Target, 6-carboxy-5,6,7,8-tetrahydropterin synthase from Coriobacteriales: MYGLQAEAHFDSAHFLTNYHGKCENLHGHRWRIVATITTENLADGLADNGTSRDMVLDFGAFKRLVAEIADELDHTFLVEEGSLAPSTIAALEAEGFSLTILPFRTTAENLARWIFERLVERSLPVSQVEVDETPNNRAFYSRSPEVAS

Starting nanobody binder, numbered sequentially along the chain: QVQLVESGGGLVQAGGSLRLSCAASGRTLIIKRMGWFRQAPGKEREFVAAIFIASGTTYYADSVKGRFTISRDNAKNTVYLQMNSLKPEDTAVYYCAAAKSSNNDFGEPESYDYWGQGTQVTVSS

Structure prediction before any mutation:
Amino acid sequence: MYGLQAEAHFDSAHFLTNYHGKCENLHGHRWRIVATITTENLADGLADNGTSRDMVLDFGAFKRLVAEIADELDHTFLVEEGSLAPSTIAALEAEGFSLTILPFRTTAENLARWIFERLVERSLPVSQVEVDETPNNRAFYSRSPEVAS
Amino acid sequence: QVQLVESGGGLVQAGGSLRLSCAASGRTLIIKRMGWFRQAPGKEREFVAAIFIASGTTYYADSVKGRFTISRDNAKNTVYLQMNSLKPEDTAVYYCAAAKSSNNDFGEPESYDYWGQGTQVTVSS
Repeated sequence: MYGLQAEAHFDSAHFLTNYHGKCENLHGHRWRIVATITTENLADGLADNGTSRDMVLDFGAFKRLVAEIADELDHTFLVEEGSLAPSTIAALEAEGFSLTILPFRTTAENLARWIFERLVERSLPVSQVEVDETPNNRAFYSRSPEVAS
Repeated sequence: QVQLVESGGGLVQAGGSLRLSCAASGRTLIIKRMGWFRQAPGKEREFVAAIFIASGTTYYADSVKGRFTISRDNAKNTVYLQMNSLKPEDTAVYYCAAAKSSNNDFGEPESYDYWGQGTQVTVSS
């Protein structure tokens, strides 16, 4: 197995509904994404005149896609859909703040799965996404490769 | 990164109705606001309507209030402009626009990062 990893960071605020602790309050993190892709073989380049030889895929393109996802979240307020009153959301927008509305509680686990699915949509052979809300609070989502059905 | 495709333009008689659509594709999560602008020959691009994606809050130019309605289908990343009681003065190329920022400059073309190609609306008397 060969693998590539790409890392990116984003600064976002959030809160956890019904947490019953400090994380129920609006707070922020410097979040870290680590995406891992894996393949069994490198390309030999025979079909494309050597362009792909000894590559899993274009590492620059992979890094760019991970950075793009981080950029989409960066400097936004991550909000679970339905967790704030509509008037509160409108007031935040009226002040010029950008919100990212997500259909799940904004845990590191859910963000890891969501980012994983975003990379799958880009046809990347992702095997794991790790999301760290702090250096000591890290979560991941991984999925076994699906056999063609 | 973001592609905007307008549809629904055409020729319509005064007093008639027309519905414009704008489908967004690509990196649509970065879109925080969408709007419609129009440009008649020899005039500057004019604000028509805007919608904020998170809240659904809408704003309209005074010239179209009560006649035009902007709405959004969240499931399809599509914004609509329902145009009723059309007047010859509404004749223009209509542009869909999208912004990465929620700032209150929604009436300024410069605050939008992505633009469609435009669709012609012609209102005959």

Every structure and outcome here is a computed prediction, and none has been tested by experiment.

## Variant 1

Q: Would changing the binder's leucine 29 to lysine make it a weaker binder than the starting design, the first incumbent?

A: Yes, it is predicted to be far weaker. Leu29, in CDR1, packs against the target's Thr100 and Trp114, whereas the variant has no reliable pose. A charged amine probably suits this largely nonpolar patch poorly.

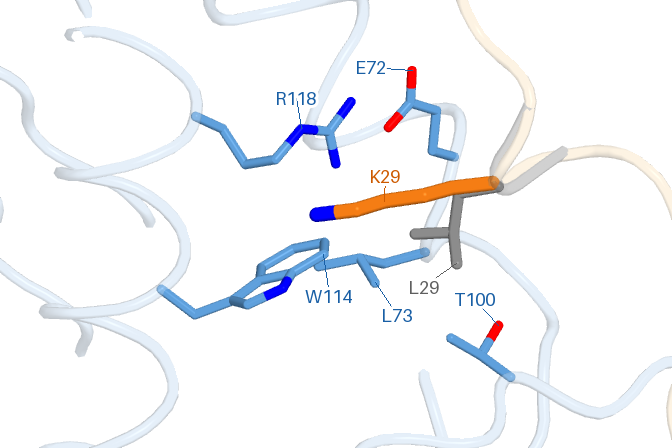
Leucine 29 to lysine, overlaid on the incumbent's pose near the target's Thr100 and Trp114, with the old side chain gray, the new one orange and target residues blue. Throughout, dashed lines are the polar contacts of just the one model drawn; a bond that most other predictions lack is treated as absent in the text.

## Variant 2

Q: Does serine 101 to glycine retain, exceed or fall short of the incumbent's binding?

A: It roughly retains it, by prediction. Either residue at this CDR3 position only grazes the target's Ser98, so the serine side chain seems to add little. The incumbent stays, with Ser101.

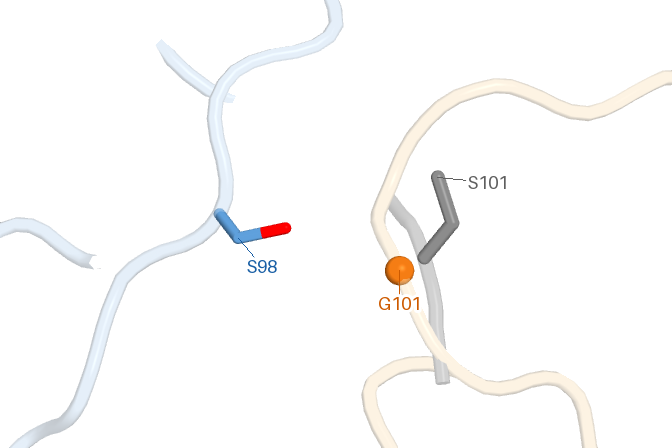
Serine 101 to glycine, beside the target's Ser98.

## Variant 3

Q: Would arginine 27 to lysine, with serine 102 to threonine, tighten or loosen the grip on the target?

A: Loosen it, in the prediction, so neither is kept. Arg27 in CDR1 forms salt bridges with the target's Asp71 and Glu72 and hydrogen-bonds to its Glu68 backbone. Ser102 in CDR3 hydrogen-bonds to the target's Phe97 backbone.

The variant cannot be placed with confidence. Lysine keeps the charge but lacks arginine's broad hydrogen-bonding head, and threonine adds a branch near the backbone; either could be responsible.

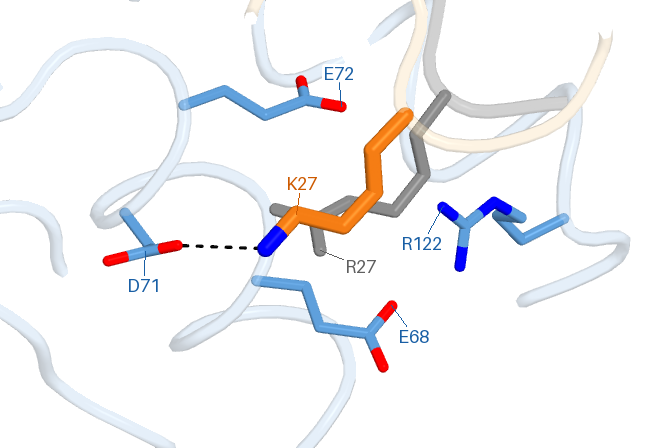
Arginine 27 to lysine, with the target's Glu68, Asp71, Glu72 and Arg122.

## Variant 4

Q: Do phenylalanine 52 to glutamine and alanine 54 to serine render the binder less effective?

A: Yes, modelled binding is much worse, and both are dropped. In CDR2, Phe52 rests against the target's Glu93, while Ala54 packs against its Ile101 and makes a backbone hydrogen bond to Glu93. No dependable pose emerges for the variant. Both substitutions make nonpolar side chains polar, which may spoil the packing, but their effects cannot be separated.

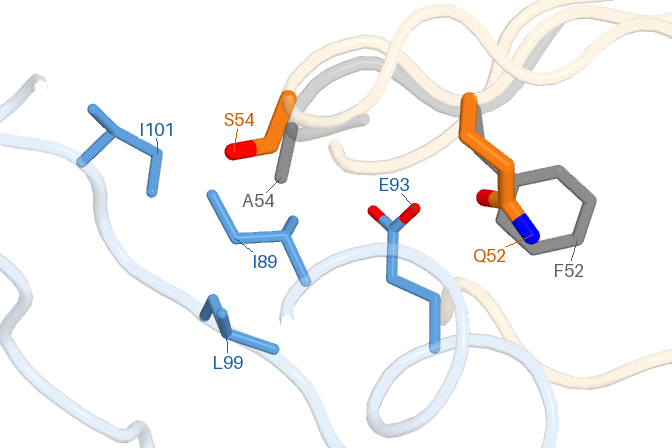
Phenylalanine 52 to glutamine and alanine 54 to serine, overlaid on the incumbent's pose near the target's Glu93 and Ile101.

## Variant 5

Q: Might isoleucine 30 to leucine, with asparagine 104 to isoleucine, make a weaker binder?

A: Not weaker; it is predicted to be stronger, and becomes the incumbent. Leu30 in CDR1 lies against the target's Glu72, as isoleucine did. In CDR3, Asn104 hydrogen-bonded to the target's Ala94 backbone, and Ile104 packs against that alanine instead. Nonpolar contact may be worth more there than the hydrogen bond, although Leu30 could share the credit.

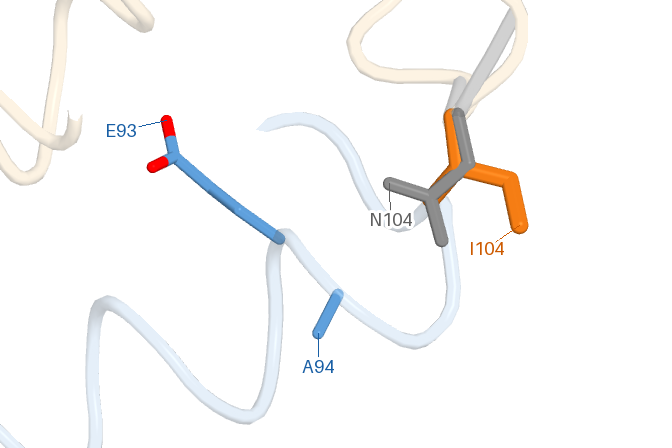
Asparagine 104 to isoleucine, beside the target's Glu93 and Ala94.

## Variant 6

Q: Does phenylalanine 52 to arginine retain, exceed or fall short of the incumbent's binding?

A: It falls far short in the prediction and is discarded. Phe52 packs against the target's Glu93, and although arginine could in principle pair with that glutamate, no convincing pose results. The position seems to need the ring's shape more than an opposite charge.

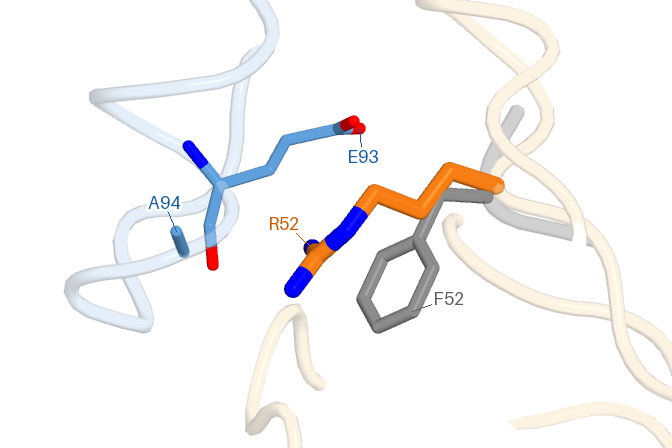
Phenylalanine 52 to arginine, overlaid on the incumbent's pose beside the target's Glu93 and Ala94.

## Variant 7

Q: Would isoleucine 53 to histidine, with asparagine 103 to glycine, tighten or loosen the grip?

A: Tighten it, by prediction, making this the new incumbent. His53 in CDR2 only brushes the target's Glu93, like the isoleucine before it. Asn103 in CDR3 hardly reached the target's Gly96, but Gly103 forms a backbone-to-backbone hydrogen bond with Glu93.

The binder's Ala54 and Ser102 now pack against Glu93, and Ser102 against Gly96, while its Leu29 and Lys32 lose contact with the target's Thr100. Glycine's flexibility may let the loop settle closer, though histidine's share is unknown.

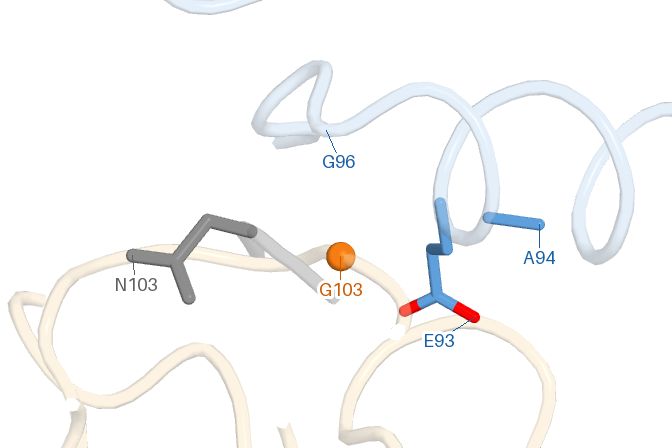
Asparagine 103 to glycine, with the target's Glu93, Ala94 and Gly96.

## Variant 8

Q: Do phenylalanine 52 to tryptophan and alanine 54 to tyrosine render the binder less effective?

A: Yes, computed binding is worse, so the incumbent stands. Trp52 still packs against the target's Glu93. Tyr54 reaches beyond alanine to cover the target's Leu99 and Thr100 as well as Ile101, and hydrogen-bonds to the Ile101 backbone.

The binder's Leu29 and Lys32 regain Thr100, but its Gly103 loses the bond to Glu93 and its Ser102 stops packing there. The added bulk may displace CDR3, though this pair alone cannot show which ring matters.

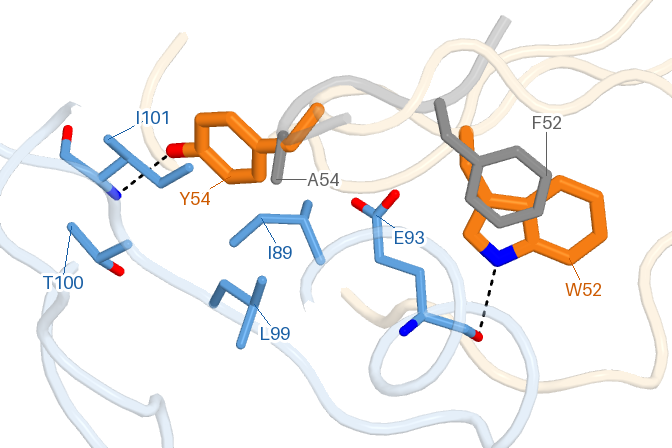
Phenylalanine 52 to tryptophan and alanine 54 to tyrosine, with the target's Glu93, Leu99, Thr100 and Ile101.

## Variant 9

Q: Would leucine 29 to phenylalanine, with serine 55 to glycine, make a weaker binder?

A: Yes, far weaker by prediction, and neither is retained. Leu29 sits against the target's Glu72 and Trp114. Ser55 in CDR2 packs against the target's Ile89 and Ala90 and hydrogen-bonds to Glu93 through both backbone and side chain. The variant's pose is unresolved: phenylalanine may be too bulky, the missing hydroxyl may matter, or both.

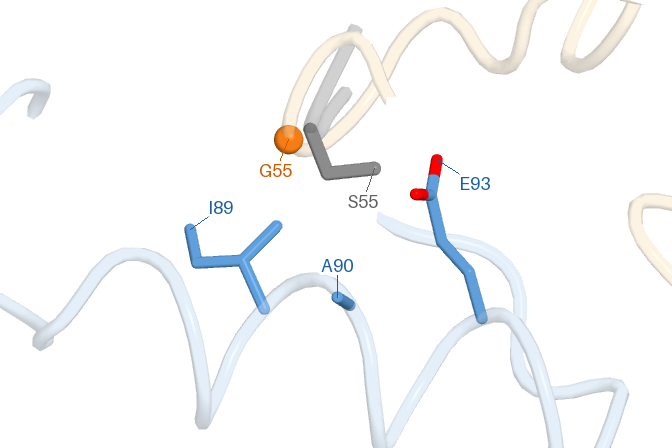
Serine 55 to glycine, overlaid on the incumbent's pose near the target's Ile89, Ala90 and Glu93.

## Variant 10

Q: Does arginine 27 to tyrosine, with leucine 30 back to isoleucine, retain, exceed or fall short of the incumbent's binding?

A: Its predicted binding falls far short, and the pair is dropped. Tyr27 packs against the target's Glu72 and Arg122 and removes the like-charge approach to Arg122. However, it gives up the salt bridges to the target's Asp71 and Glu72 and the bond to its Glu68 backbone.

Ile30 still touches Glu72, while the binder's Gly103 loses its bond to the target's Glu93. The lost charge pairing is the likeliest cause, though it is not isolated.

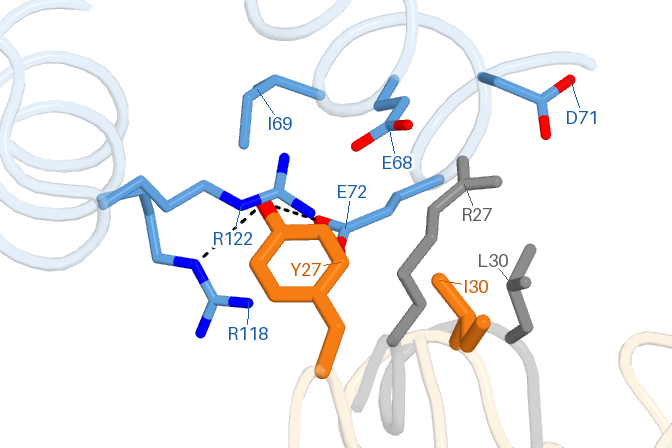
Arginine 27 to tyrosine and leucine 30 to isoleucine, with the target's Glu68, Asp71, Glu72 and Arg122.

## Variant 11

Q: Would lysine 32 to arginine tighten or loosen the grip?

A: It is expected to loosen it, so lysine stays. Lys32 in CDR1 packs against the target's Ser98 and hydrogen-bonds to its Leu99 backbone. Arg32 keeps the packing but loses the bond. With the charge unchanged, the larger head group probably fits this strand less well.

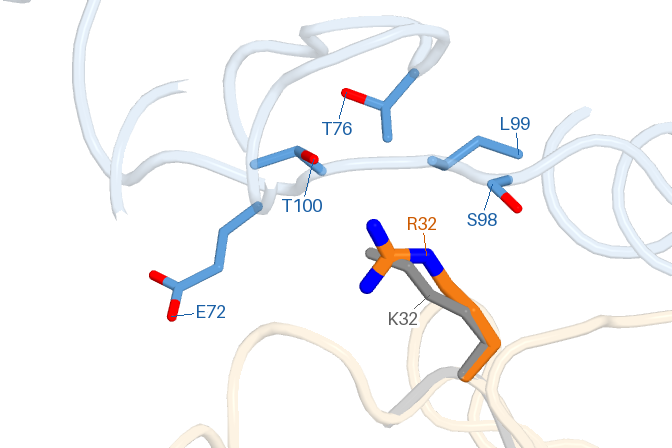
Lysine 32 to arginine, with the target's Ser98, Leu99 and Thr100.

## Variant 12

Q: Do histidine 53 to methionine and threonine 57 to leucine render the binder less effective?

A: Yes, predicted binding declines, and neither is carried forward. Met53 is as marginal to the target's Glu93 as histidine was. Leu57 in CDR2 packs against the target's Ala90, which threonine only skimmed. These contacts do not explain the decline.

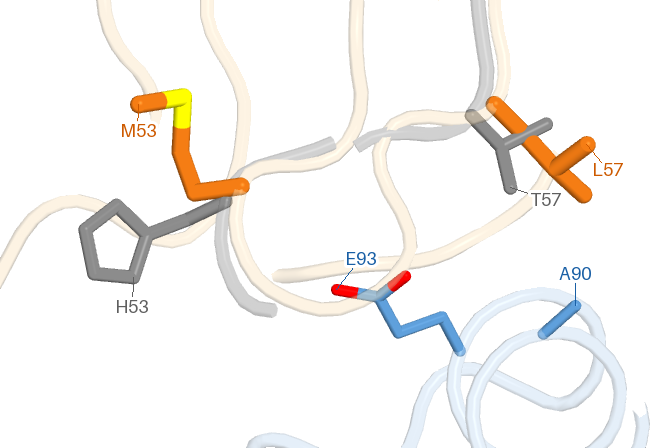
Histidine 53 to methionine and threonine 57 to leucine, with the target's Ala90 and Glu93.

## Variant 13

Q: Now that the incumbent carries His53 and Gly103, would phenylalanine 52 to arginine make a weaker binder?

A: Yes, the prediction is again far weaker, and Phe52 remains. Its packing against the target's Glu93 gives way to no trustworthy pose. The repeat suggests that arginine's poor fit does not depend on those other substitutions.

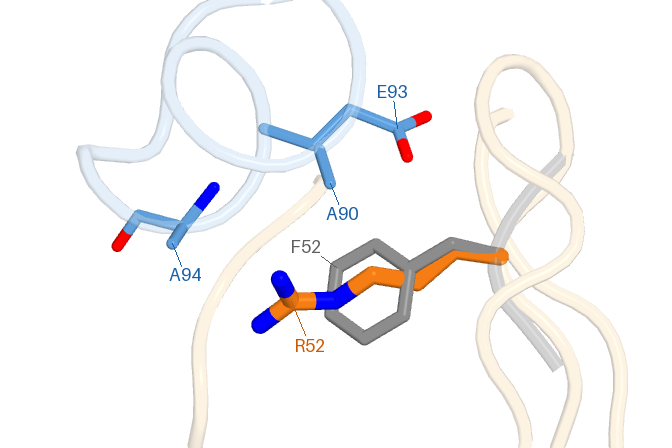
Phenylalanine 52 to arginine, with the target's Ala90, Glu93 and Ala94.

## Variant 14

Q: Does leucine 29 to valine, with serine 55 to aspartate, retain, exceed or fall short of the incumbent's binding?

A: It falls far short in the model and is set aside, with no reliable pose to inspect. Valine may be too short to reproduce Leu29's packing against the target's Glu72 and Trp114. Aspartate would put a negative charge beside the target's Glu93, where Ser55 offers a hydrogen bond. Either could account for the loss.

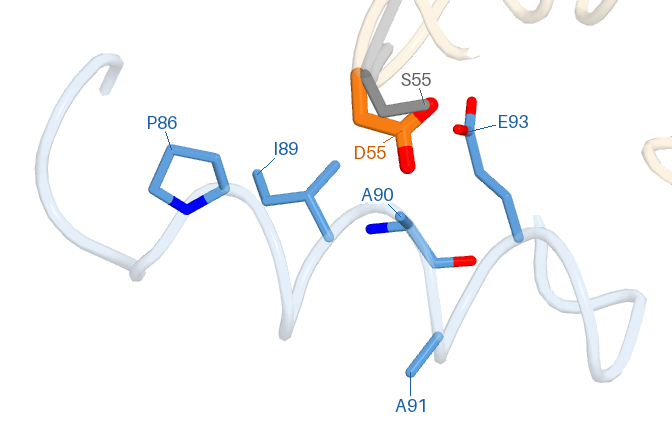
Serine 55 to aspartate, overlaid on the incumbent's pose near the target's Ile89, Ala90 and Glu93.

## Variant 15

Q: Would alanine 54 to tyrosine, on its own, tighten or loosen the grip?

A: Tighten it, by prediction, and the variant takes over as incumbent. Tyr54 keeps the backbone bond to the target's Glu93, though not alanine's packing there. It spreads across the target's Leu99, Thr100 and Ile101 and hydrogen-bonds to the Ile101 backbone, so a ring with a polar tip seems to suit this strand.

The binder's Phe52 gains contact with the target's Ala94, and its Ser102 trades packing against Gly96 for a bond to the Glu93 backbone. Gly103 keeps its own bond. The setback in variant 8 therefore points to Trp52, alone or in combination with tyrosine.

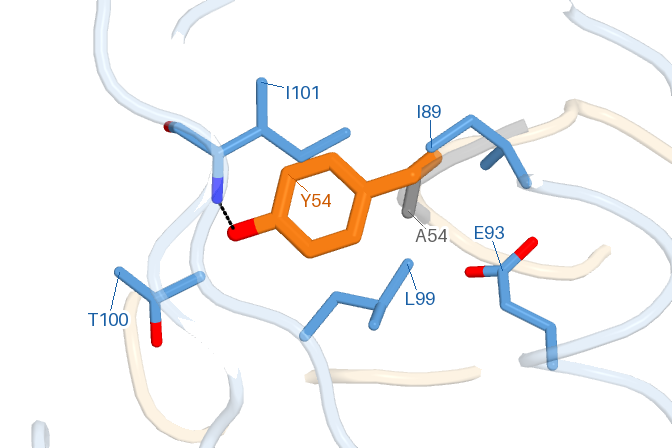
Alanine 54 to tyrosine, with the target's Glu93, Leu99, Thr100 and Ile101.

## Variant 16

Q: Do lysine 32 to arginine and serine 55 to alanine render the binder less effective?

A: Yes, it is predicted to be much less effective, and both are dropped. This time Arg32 keeps the bond to the target's Leu99 backbone and adds one to Thr100, but leaves Ser98. Ala55 preserves serine's packing and backbone bond but loses the side-chain bond to the target's Glu93, and the binder's Ser102 loses its bond to the Glu93 backbone.

Arginine alone was unfavorable in an earlier incumbent, and the larger drop here suggests that the Ser55 hydroxyl matters too.

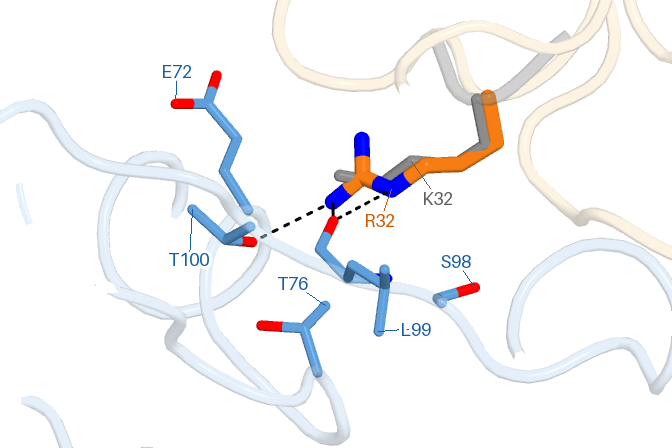
Lysine 32 to arginine, with the target's Ser98, Leu99 and Thr100.

## Variant 17

Q: Might leucine 30 to lysine, with serine 102 to arginine, make a weaker binder?

A: Yes, a far weaker one by prediction, so the incumbent holds. Leu30 packs against the target's Glu72, and Ser102 hydrogen-bonds to the backbones of the target's Glu93 and Phe97. Despite the nearby glutamates, the more positive variant finds no credible pose. Arginine may overfill serine's site, or lysine may pack less well than leucine.

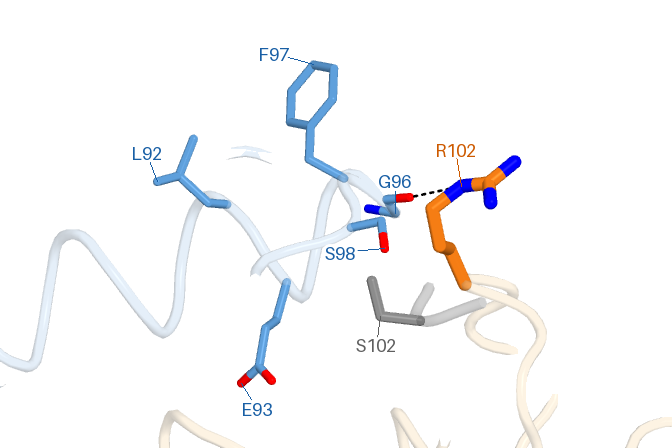
Serine 102 to arginine, with the target's Glu93, Gly96 and Phe97.

## The resulting design

The best design overall is variant 15: QVQLVESGGGLVQAGGSLRLSCAASGRTLLIKRMGWFRQAPGKEREFVAAIFHYSGTTYYADSVKGRFTISRDNAKNTVYLQMNSLKPEDTAVYYCAAAKSSGIDFGEPESYDYWGQGTQVTVSS

It carries isoleucine 30 to leucine, isoleucine 53 to histidine, alanine 54 to tyrosine, asparagine 103 to glycine and asparagine 104 to isoleucine. Its predicted binding is far better than the starting design's, with moderate confidence in the interface.

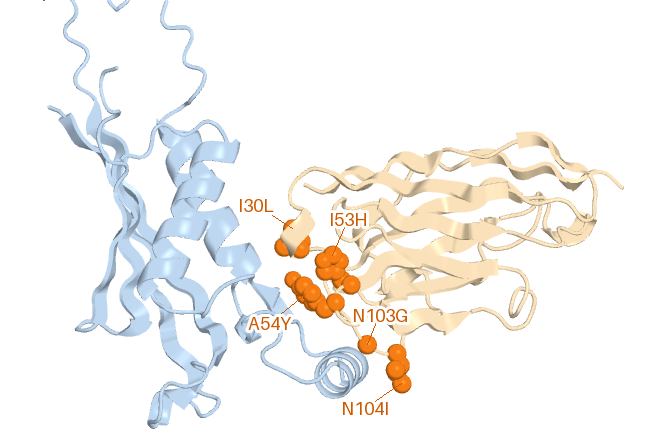
The final complex, with the target pale blue, the binder pale orange and side chains that differ from the start as orange spheres.

## What this target wants

In CDR1, the predictions favor Arg27 against the target's Asp71 and Glu72, Leu29 against its Trp114, Leu30 against its Glu72, and Lys32 along its Ser98 and Leu99.

Around the target's Glu93, they favor a phenyl ring at binder position 52, small hydroxyl side chains at 55 and 102, and glycine at 103, with nonpolar Ile104 against the target's Ala94. Tyr54, covering the target's Leu99 to Ile101, is the only gain shown by a lone substitution; several other preferences rest on paired changes. Binder positions 53 and 101 make little contact.

The predictions argue against lysine at binder position 29, arginine at 32 or 52, and tryptophan at 52 beside Tyr54. Less directly, they discourage replacing Arg27, Ser55 or Ser102. Although the target's surface here is acidic, close packing and well-placed hydrogen bonds fare better in the models than added positive charge.